Q: What surface of the target does this binder cover?

A: The target is a UspA domain-containing protein from Bacteriovoracales. The binder, an antibody Fv, covers a helical face rich in charged side chains, along with neighbouring strands and loops that offer hydrophobic ones. All structures and effects on binding here are computed, based on a prediction model's assessment of the interface, and none is measured.

Q: The target sequence is: MKKIVLFSQLEEESLNQLKKIGTHMNVADFEFHLVHCHKIQVYMNELSLYSYPSEEQFEEMKKATDNILKQFANEMGLKHFHVHSFLDSDPKDRCSTFLEDIDANLCVVATRGKKGLDGVFESSFANHMNKYAPCDVLALRPAK

The starting heavy chain (HC) and light chain (LC) are: VH: EVQLQQSGTVLARPGASVKMSCEASGYNFTKYSMHWVKQRPGQGLEWIGAIRPGDGSTSYIQKFKGKAKLTAVTSTTSVYMELSSLTNEDSAVYYCTLYIYDRPVYYWGQGTLVTVSA VL: EIVLTQSPVTLSVTPGDSVSLSCRASRDVSNDLHWFQQTSHESPRLLIKYASIRDSGIPSRFSGSGSGTDFTLSINSVETEDFGMYFCQQSYTTPKTFGGGTKLEIK

Predicted starting complex, target first:
């Protein structure tokens, strides 16, 4: 069964954009992996280096994120799916590694389709996947 | 190529202390936590504690609080574990491992055998 | 703490047999369950990550399945090099606990 990875920002708008995958394929035919990678924030002061979230904080974030991804998968009617919540200092690299690990056939990103401040983060992730992903990339854009 | 090189076998008397090392290479030493795991012969794997080399923060499972002490030296990219008040129960192989948060424990040192005998 | 219960404790088989090893988690661990092999006095070797994904270089005779609380490691046609200990480990919550292990031994 071919494997499709859905990269999610967890925002309602980006999740709704991912729902458009059903207009491009029969979702019952594929194994889906819904992924969100949280970013580690690292701070330094004169006395120490520290990071957020802590492992304990991430446990709660992961529980919440997994539930959101599962709910979304069910709303899309996905038959075969897995959810993954990761934590890394470099989410783009972590996600690329995951694509290699599972031998993914396709990864899907939601974009705003706009230039400027609102699209800066999404275009960086989408550009990374277009350049470095070991599989085909589908960028879903908002309706005009 | 991440590598974790541990110090050699230790023979110790009951009541003594031992200090073992884990030298890391092949990655940014301060990026990830170093964790320690105990394995007695024929037994499962038991988590001891962890240290974040970047800020020196440590955590331990309750059983090892006061028993194990973790320190890190950034200039040599090394972590040390000191076990105090040794007993027969401390005879085991001790592994350092590199934890990358949600990931499996992929990188292991070769292990340090500690034998406690009168 | 999440307890991982492995069964059977010991599994005696002849090379060429196919086997399944079980790992049951005391709470839902999503897909954050991994399988390790330890065939000598050396450190454990990662076999299967995230329940079903073979690590690089792992023979296709090893496969994993399951999610949530019930997980299975399958070895299709056991080879002589496969005898040893097998551990599951969860990375869902700290401490990242291990199961007690299953010993795969020659009959």
């Amino acid at each position: 069964m071919k494997k499709i990875v859905l990269f999610s920002q967890l925002e309602e708008e980006s999740l709704n954009q991912l729902k458009k995958i059903g207009t491009h394929m029969n979702v019952a035919d594929f194994e889906f992996h819904l992924v969100h990678c949280h970013k580690i924030q690292v701070y330094m002061n004169e006395l120490s280096l520290y990071s957020y979230p802590s492992e304990e904080q991430f446990e709660e974030m992961k529980k919440a994120t997994d539930n959101i991804l599962k709910q979304f998968a069910n709303e899309m009617g996905l038959k075969h799916f897995h959810v993954h919540s990761f934590l890394d200092s470099d989410p783009k690299d972590r996600c690329s590694t995951f694509l290699e690990d599972i031998d993914a056939n396709l990864c899907v990103v939601a974009t705003r389709g706009k230039k400027g401040l609102d699209g800066v983060f999404e275009s960086s992730f989408a550009n990374h996947m277009n350049k470095y992903a070991p599989c085909d990339v589908l960028a879903l854009r908002p309706a005009k | 190529e991440v590598q974790l090189q541990q110090s050699g076998t230790v023979l110790a008397r009951p009541g003594a202390s031992v200090k073992m090392s884990c030298e890391a290479s092949g990655y940014n030493f301060t990026k990830y936590s170093m964790h320690w795991v105990k394995q007695r012969p024929g037994q499962g794997l038991e988590w001891i504690g962890a240290i974040r080399p970047g800020d020196g923060s440590t955590s331990y499972i309750q059983k090892f609080k006061g028993k194990a002490k973790l320190t890190a030296v950034t200039s040599t990219t090394s972590v040390y574990m000191e076990l105090s008040s040794l007993t027969n129960e401390d005879s085991a192989v001790y592994y350092c491992t590199l934890y990358i948060y949600d990931r499996p424990v992929y990188y292991w040192g070769q292990g340090t055998l500690v034998t406690v005998s009168a | 703490e999440i307890v991982l219960t492995q069964s059977p404790v010991t599994l005696s088989v002849t090379p060429g047999d196919s086997v399944s090893l079980s790992c049951r988690a005391s709470r839902d661990v999503s897909n954050d369950l991994h399988w390790f092999q330890q065939t000598s006095h050396e450190s454990p070797r990662l076999l299967i990550k995230y329940a079903s994904i073979r690590d690089s270089g792992i023979p296709s005779r090893f496969s994993g399945s399951g999610s949530g609380t019930d997980f299975t490691l399958s070895i299709n046609s056991v080879e002589t090099e496969d005898f040893g200990m097998y551990f599951c480990q969860q990375s869902y919550t700290t401490p990242k606990t291990f199961g007690g292990g299953t010993k795969l031994e020659i009959k």

Numbering runs sequentially along each chain, not by an antibody scheme. Does HC Y32E give the target a stronger partner than the starting design?

A: No, a weaker one is predicted. HC Y32, in CDR-H1, has no stable contact with the target, and the mutant cannot be placed reliably, so contacts do not explain the loss. The starting design remains the template, the best so far, on which each mutant is built.

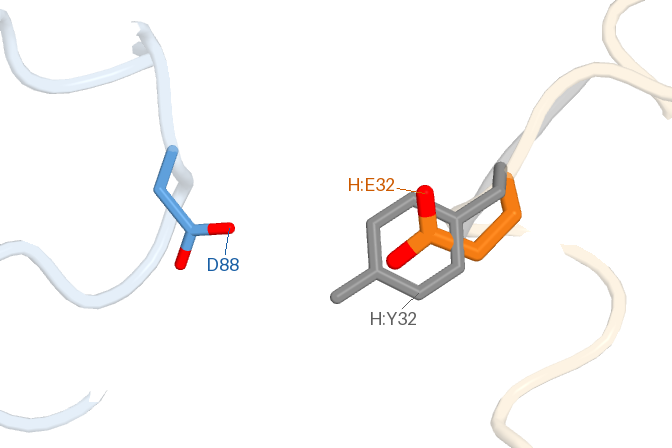
HC Y32E overlaid on the template's pose near target D88, with the old side chain gray, the new one orange and target residues blue. Dashes in these pictures mark polar contacts in a single prediction; the description keeps to bonds found in a majority of the models.

Q: Does HC D102S reduce the binder's affinity?

A: Yes, predicted affinity falls sharply. HC D102, in CDR-H3, rests against target F58 and F86, hydrogen-bonds to the backbone of L87 and forms a salt bridge with R94. The mutant's placement is uncertain, but serine may be too short to fill this site.

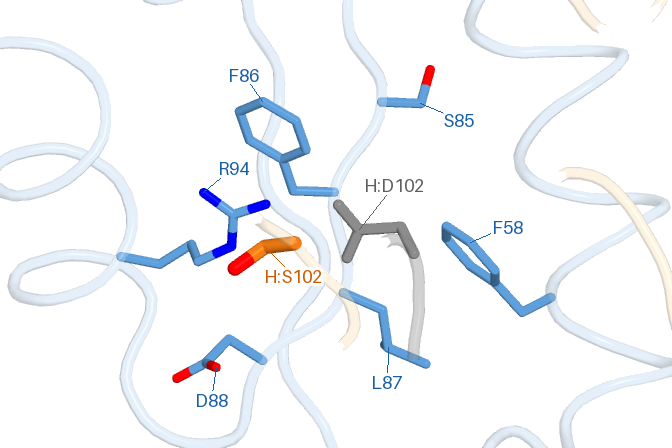
HC D102S overlaid on the template's pose, with target F58, F86, L87 and R94.

Q: Relative to the template, would LC T94K be expected to raise or lower binding?

A: Lower it, most likely. LC T94, in CDR-L3, hydrogen-bonds to target E59 through both backbone and side chain. Lysine might seem a natural partner for glutamate, yet no dependable binding mode emerges. The short hydroxyl side chain probably fits a spacing that lysine cannot.

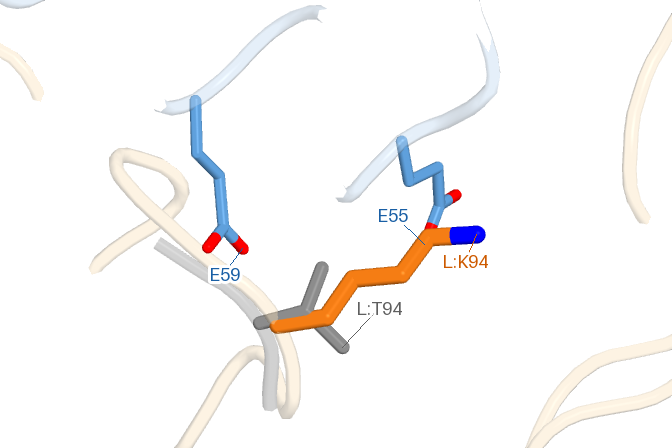
LC T94K overlaid on the template's pose, with target E55 and E59.

Q: Does LC D28W cost the binder affinity?

A: Yes, it reduces the computed affinity. LC D28, in CDR-L1, makes a salt bridge with target K70. Tryptophan adds bulk and cannot keep that charge pairing, a plausible cause, though its own contacts are unresolved.

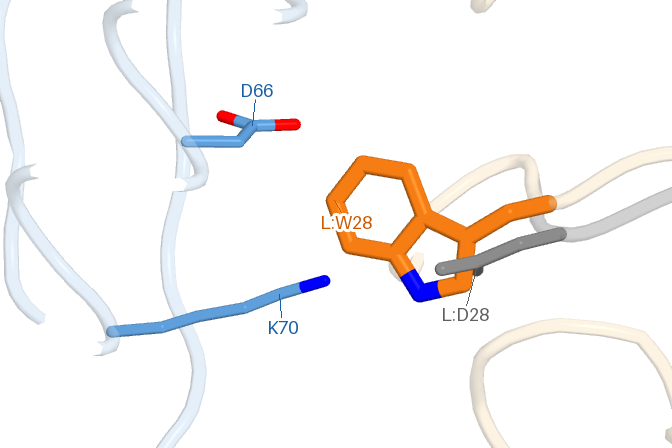
LC D28W overlaid on the template's pose, with target D66 and K70.

Q: Say whether HC Y101D hurts or helps binding.

A: It hurts predicted binding badly. HC Y101, in CDR-H3, lies against target I40 and L87. The mutant has no trustworthy pose, but a small, charged aspartate is presumably a poor substitute for a ring covering hydrophobic side chains.

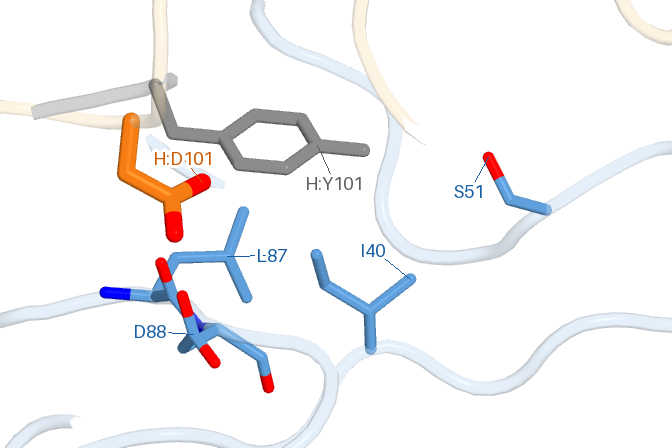
HC Y101D overlaid on the template's pose, with target I40, S51, L87 and D88.

Q: Does LC Y92E strengthen or weaken the complex?

A: It greatly weakens the modelled complex. LC Y92, in CDR-L3, leans on target K62. Glutamate could in principle pair with that lysine, but no clear arrangement is found. Lysine also has a long hydrocarbon stem, which a flat ring may cover better.

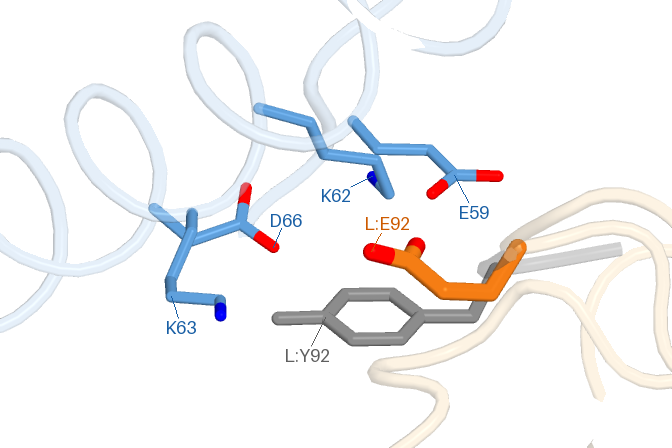
LC Y92E overlaid on the template's pose, with target E59, K62, K63 and D66.

Q: Does the target get a stronger partner with HC R103W?

A: No, a far weaker one is expected. HC R103, in CDR-H3, forms a salt bridge with target D88 and lies against R94 despite their like charges. Tryptophan removes that repulsion, yet the mutant cannot be positioned with confidence. The lost bridge or the rigid bulk may outweigh any relief.

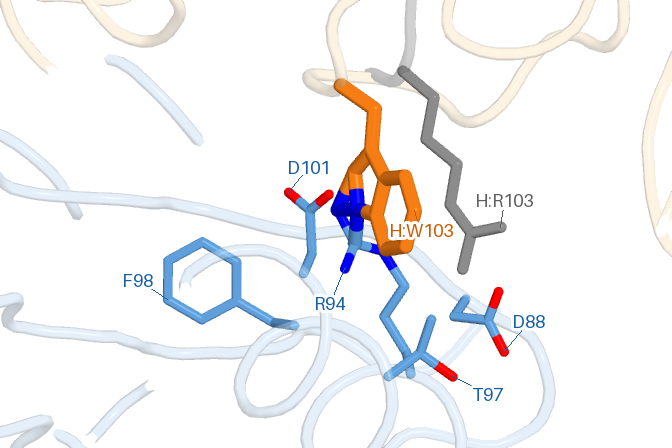
HC R103W with target D88, R94, T97, F98 and D101.

Q: Does LC Y92D reduce affinity for the target?

A: Yes, computed affinity drops steeply, and the pose is again uncertain. Neither acid replaces the tyrosine against target K62, which suggests that opposite charge is not enough here.

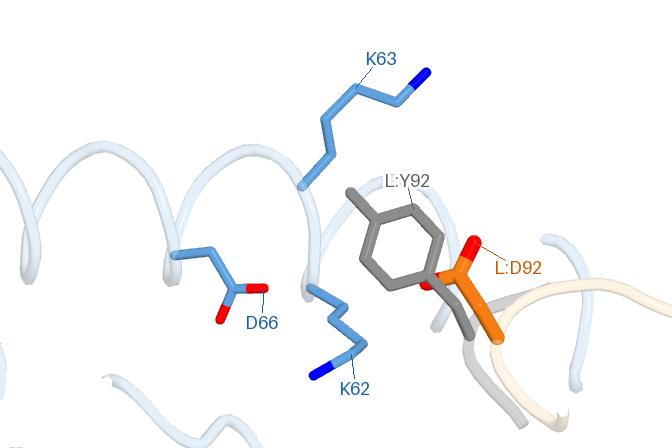
LC Y92D overlaid on the template's pose, with target K62, K63 and D66.

Q: Would LC Y92M be expected to raise or lower binding?

A: Lower it, most likely, and by a lot. Methionine is uncharged and hydrophobic, yet it too yields no reliable pose. All three substitutions remove the phenol ring from target K62, so that loss is the simplest inference.

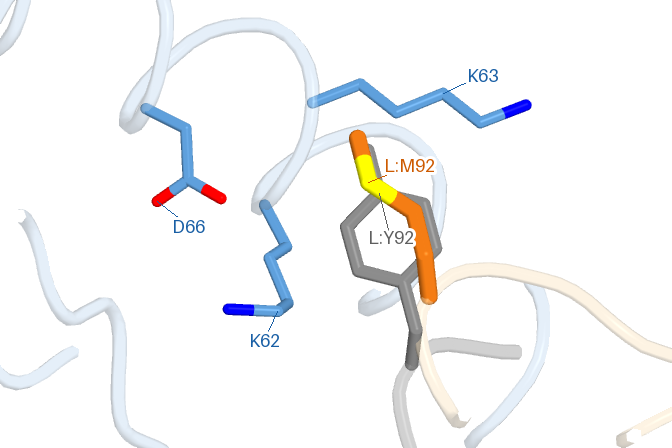
LC Y92M with target K62, K63 and D66.

Q: Does HC Y101R reduce the binder's affinity?

A: Yes, it is predicted to, though less severely than aspartate. The new contacts are unclear. Arginine's long chain might recover some of the tyrosine's packing against target I40 and L87, but the site appears to prefer the ring to either charge.

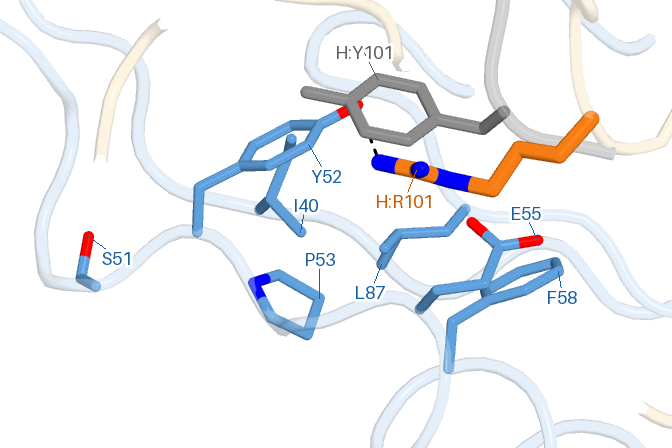
HC Y101R with target I40, S51, E55, F58 and L87.

Q: Does HC K31I hurt or help binding?

A: It helps, by prediction. HC K31, in CDR-H1, only grazes target S89, whereas isoleucine settles against S51. A branched, nonpolar side chain may suit that strand better than a flexible, charged one. Elsewhere, LC T93 gains a hydrogen bond to target K63 and LC K96 a salt bridge with target E59, while LC K49 stops packing against target D101, so the benefit may not be purely local. This mutant becomes the template.

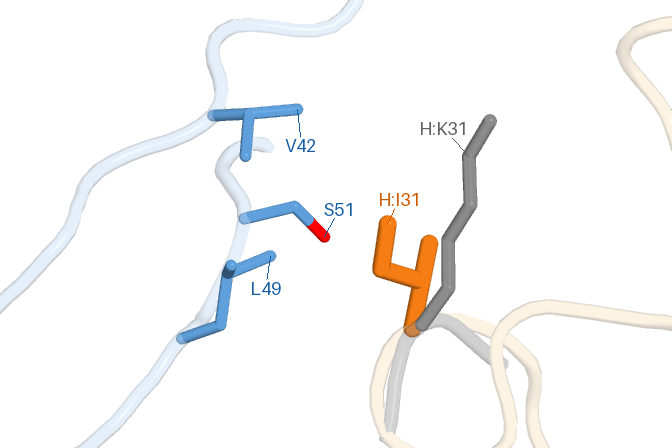
HC K31I, with the earlier binder overlaid on the new pose, near target V42, L49 and S51.

Q: Does HC N28T strengthen or weaken the complex?

A: Neither; modelled binding is about the same. HC N28, in CDR-H1, just brushes target L49, and threonine makes no lasting contact. The two new interactions of LC T93 and LC K96 disappear, suggesting that they are not decisive. The template keeps HC N28.

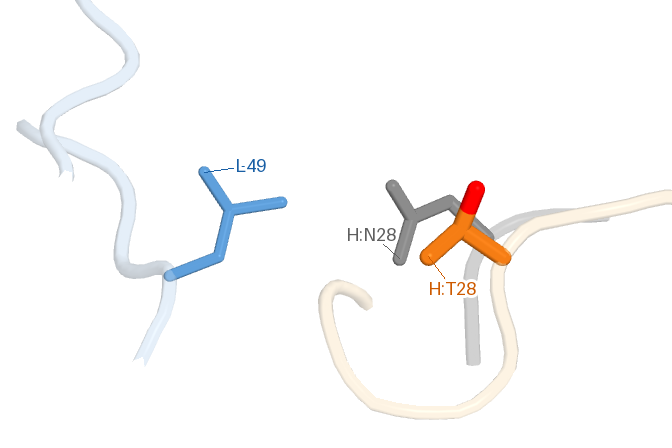
HC N28T with target L49.

Q: Does HC S33N/G54A/V105E give the target a stronger partner than the template?

A: Yes, a stronger one is predicted. HC S33, in CDR-H1, scarcely reaches target E55, while the longer asparagine packs against it and hydrogen-bonds to both E55 and E56. HC positions 54, in CDR-H2, and 105, in CDR-H3, have no stable contact before or after.

The backbones of HC D102 and R103 also gain hydrogen bonds to target R94, LC N31 gains one to target K62, and LC I53 loses its packing against target D101. The asparagine is the most visible change, but no substitution is isolated, so none earns the credit alone. All three enter the template.

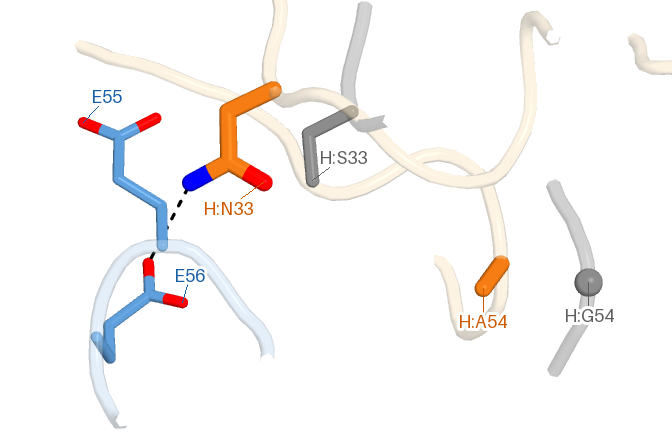
HC S33N/G54A with target E55 and E56.

Q: Does HC M34I reduce the binder's affinity?

A: Yes, predicted affinity decreases. Neither side chain at this CDR-H1 position holds a target contact, and HC Y101 even gains packing against target Y52, so contacts do not account for it. This position usually points into the antibody domain, where branching might disturb the loop's support. HC M34 stays.

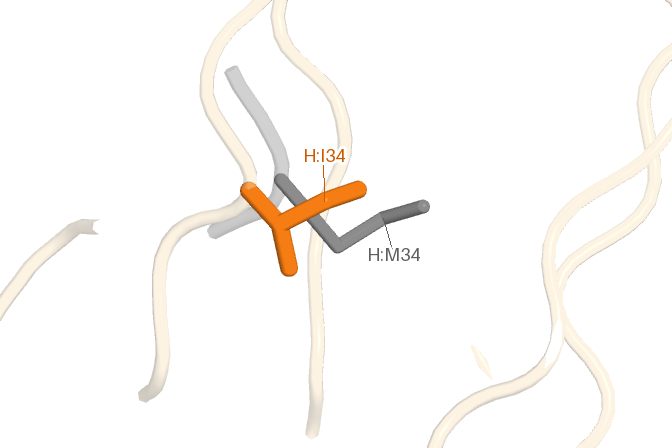
HC M34I, with no target residue close enough to be drawn.

Q: Would LC Y50F/S91P/Y92D be expected to raise or lower binding?

A: Lower it substantially, most likely. In the current template, LC Y50 in CDR-L2 lies against target K62, LC S91 in CDR-L3 skims target E59, and LC Y92 now rests on target K63. The mutant has no reliable placement. LC Y92D was very damaging alone in the starting design and may suffice, although the lost hydroxyl and proline's backbone constraint could contribute. The template is unchanged.

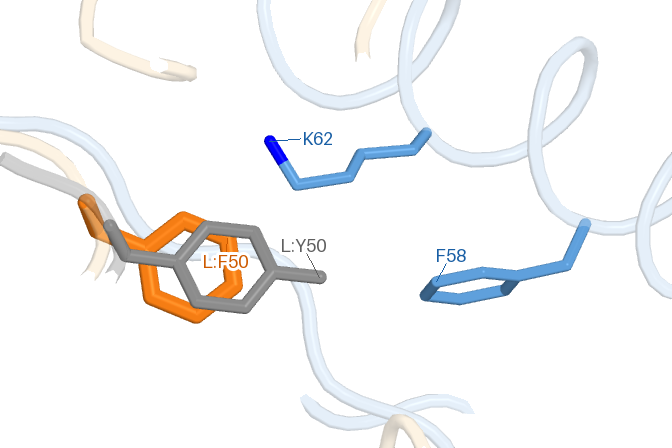
LC Y50F, with the mutant overlaid on the template's pose, near target F58 and K62.

Q: Does HC D102N reduce affinity for the target?

A: No, it raises the computed affinity. In this template, HC D102 hydrogen-bonds to target Y52, packs against L87 and bonds to R94 through its own backbone, with the original salt bridge already gone. Asparagine keeps the L87 and R94 contacts, gives up the Y52 bond and adds packing against target I40. LC I53 also loses its packing against target F98.

A neutral amide probably sits more comfortably beside these hydrophobic residues while retaining the size that serine lacks. Serine was assessed in the starting design, however, so the comparison is imperfect. HC D102N is carried forward.

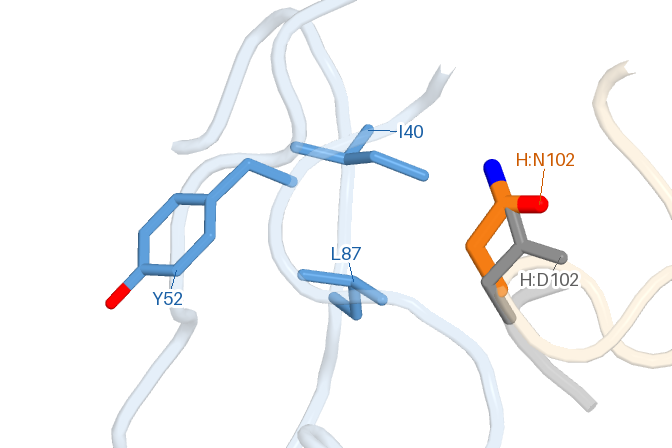
HC D102N with target I40, Y52 and L87.

Q: Which design is best overall?

A: The one carrying HC K31I/S33N/G54A/D102N/V105E, with the LC unchanged. It is predicted to bind far better than the start, and its interface is modelled with confidence. Its sequence is: VH: EVQLQQSGTVLARPGASVKMSCEASGYNFTIYNMHWVKQRPGQGLEWIGAIRPADGSTSYIQKFKGKAKLTAVTSTTSVYMELSSLTNEDSAVYYCTLYIYNRPEYYWGQGTLVTVSA VL: EIVLTQSPVTLSVTPGDSVSLSCRASRDVSNDLHWFQQTSHESPRLLIKYASIRDSGIPSRFSGSGSGTDFTLSINSVETEDFGMYFCQQSYTTPKTFGGGTKLEIK

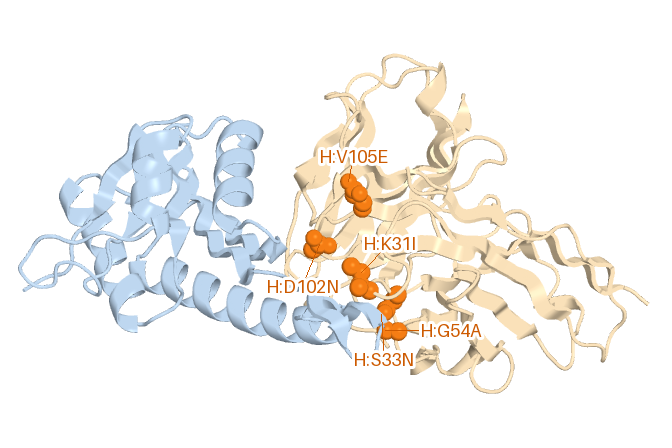
The whole final complex, with the target pale blue, the binder pale orange and side chains that differ from the start as orange spheres.

Q: What does this target want from a binder?

A: Over target I40 and L87, the predictions favor tyrosine at HC 101 and a neutral amide at HC 102. Along the strand, they favor nonpolar packing: in the final design HC I31 meets target L49 and Y50, and HC A54 also reaches that Y50.

The target's acidic E55, E56 and E59 are matched by hydrogen-bond donors and a positive charge, supplied by HC N33, HC H35, LC T94 and LC K96. Target K62 and K63 are covered by the rings of LC Y50 and Y92, with LC D32 pairing with K62.

The predictions disfavor trading the ring at HC 101 or LC 92 for a charged or flexible side chain, shrinking HC 102 to serine, putting lysine at LC 94, and placing tryptophan at HC 103 or LC 28. They also favor keeping HC Y32 and M34, even though neither holds the target directly.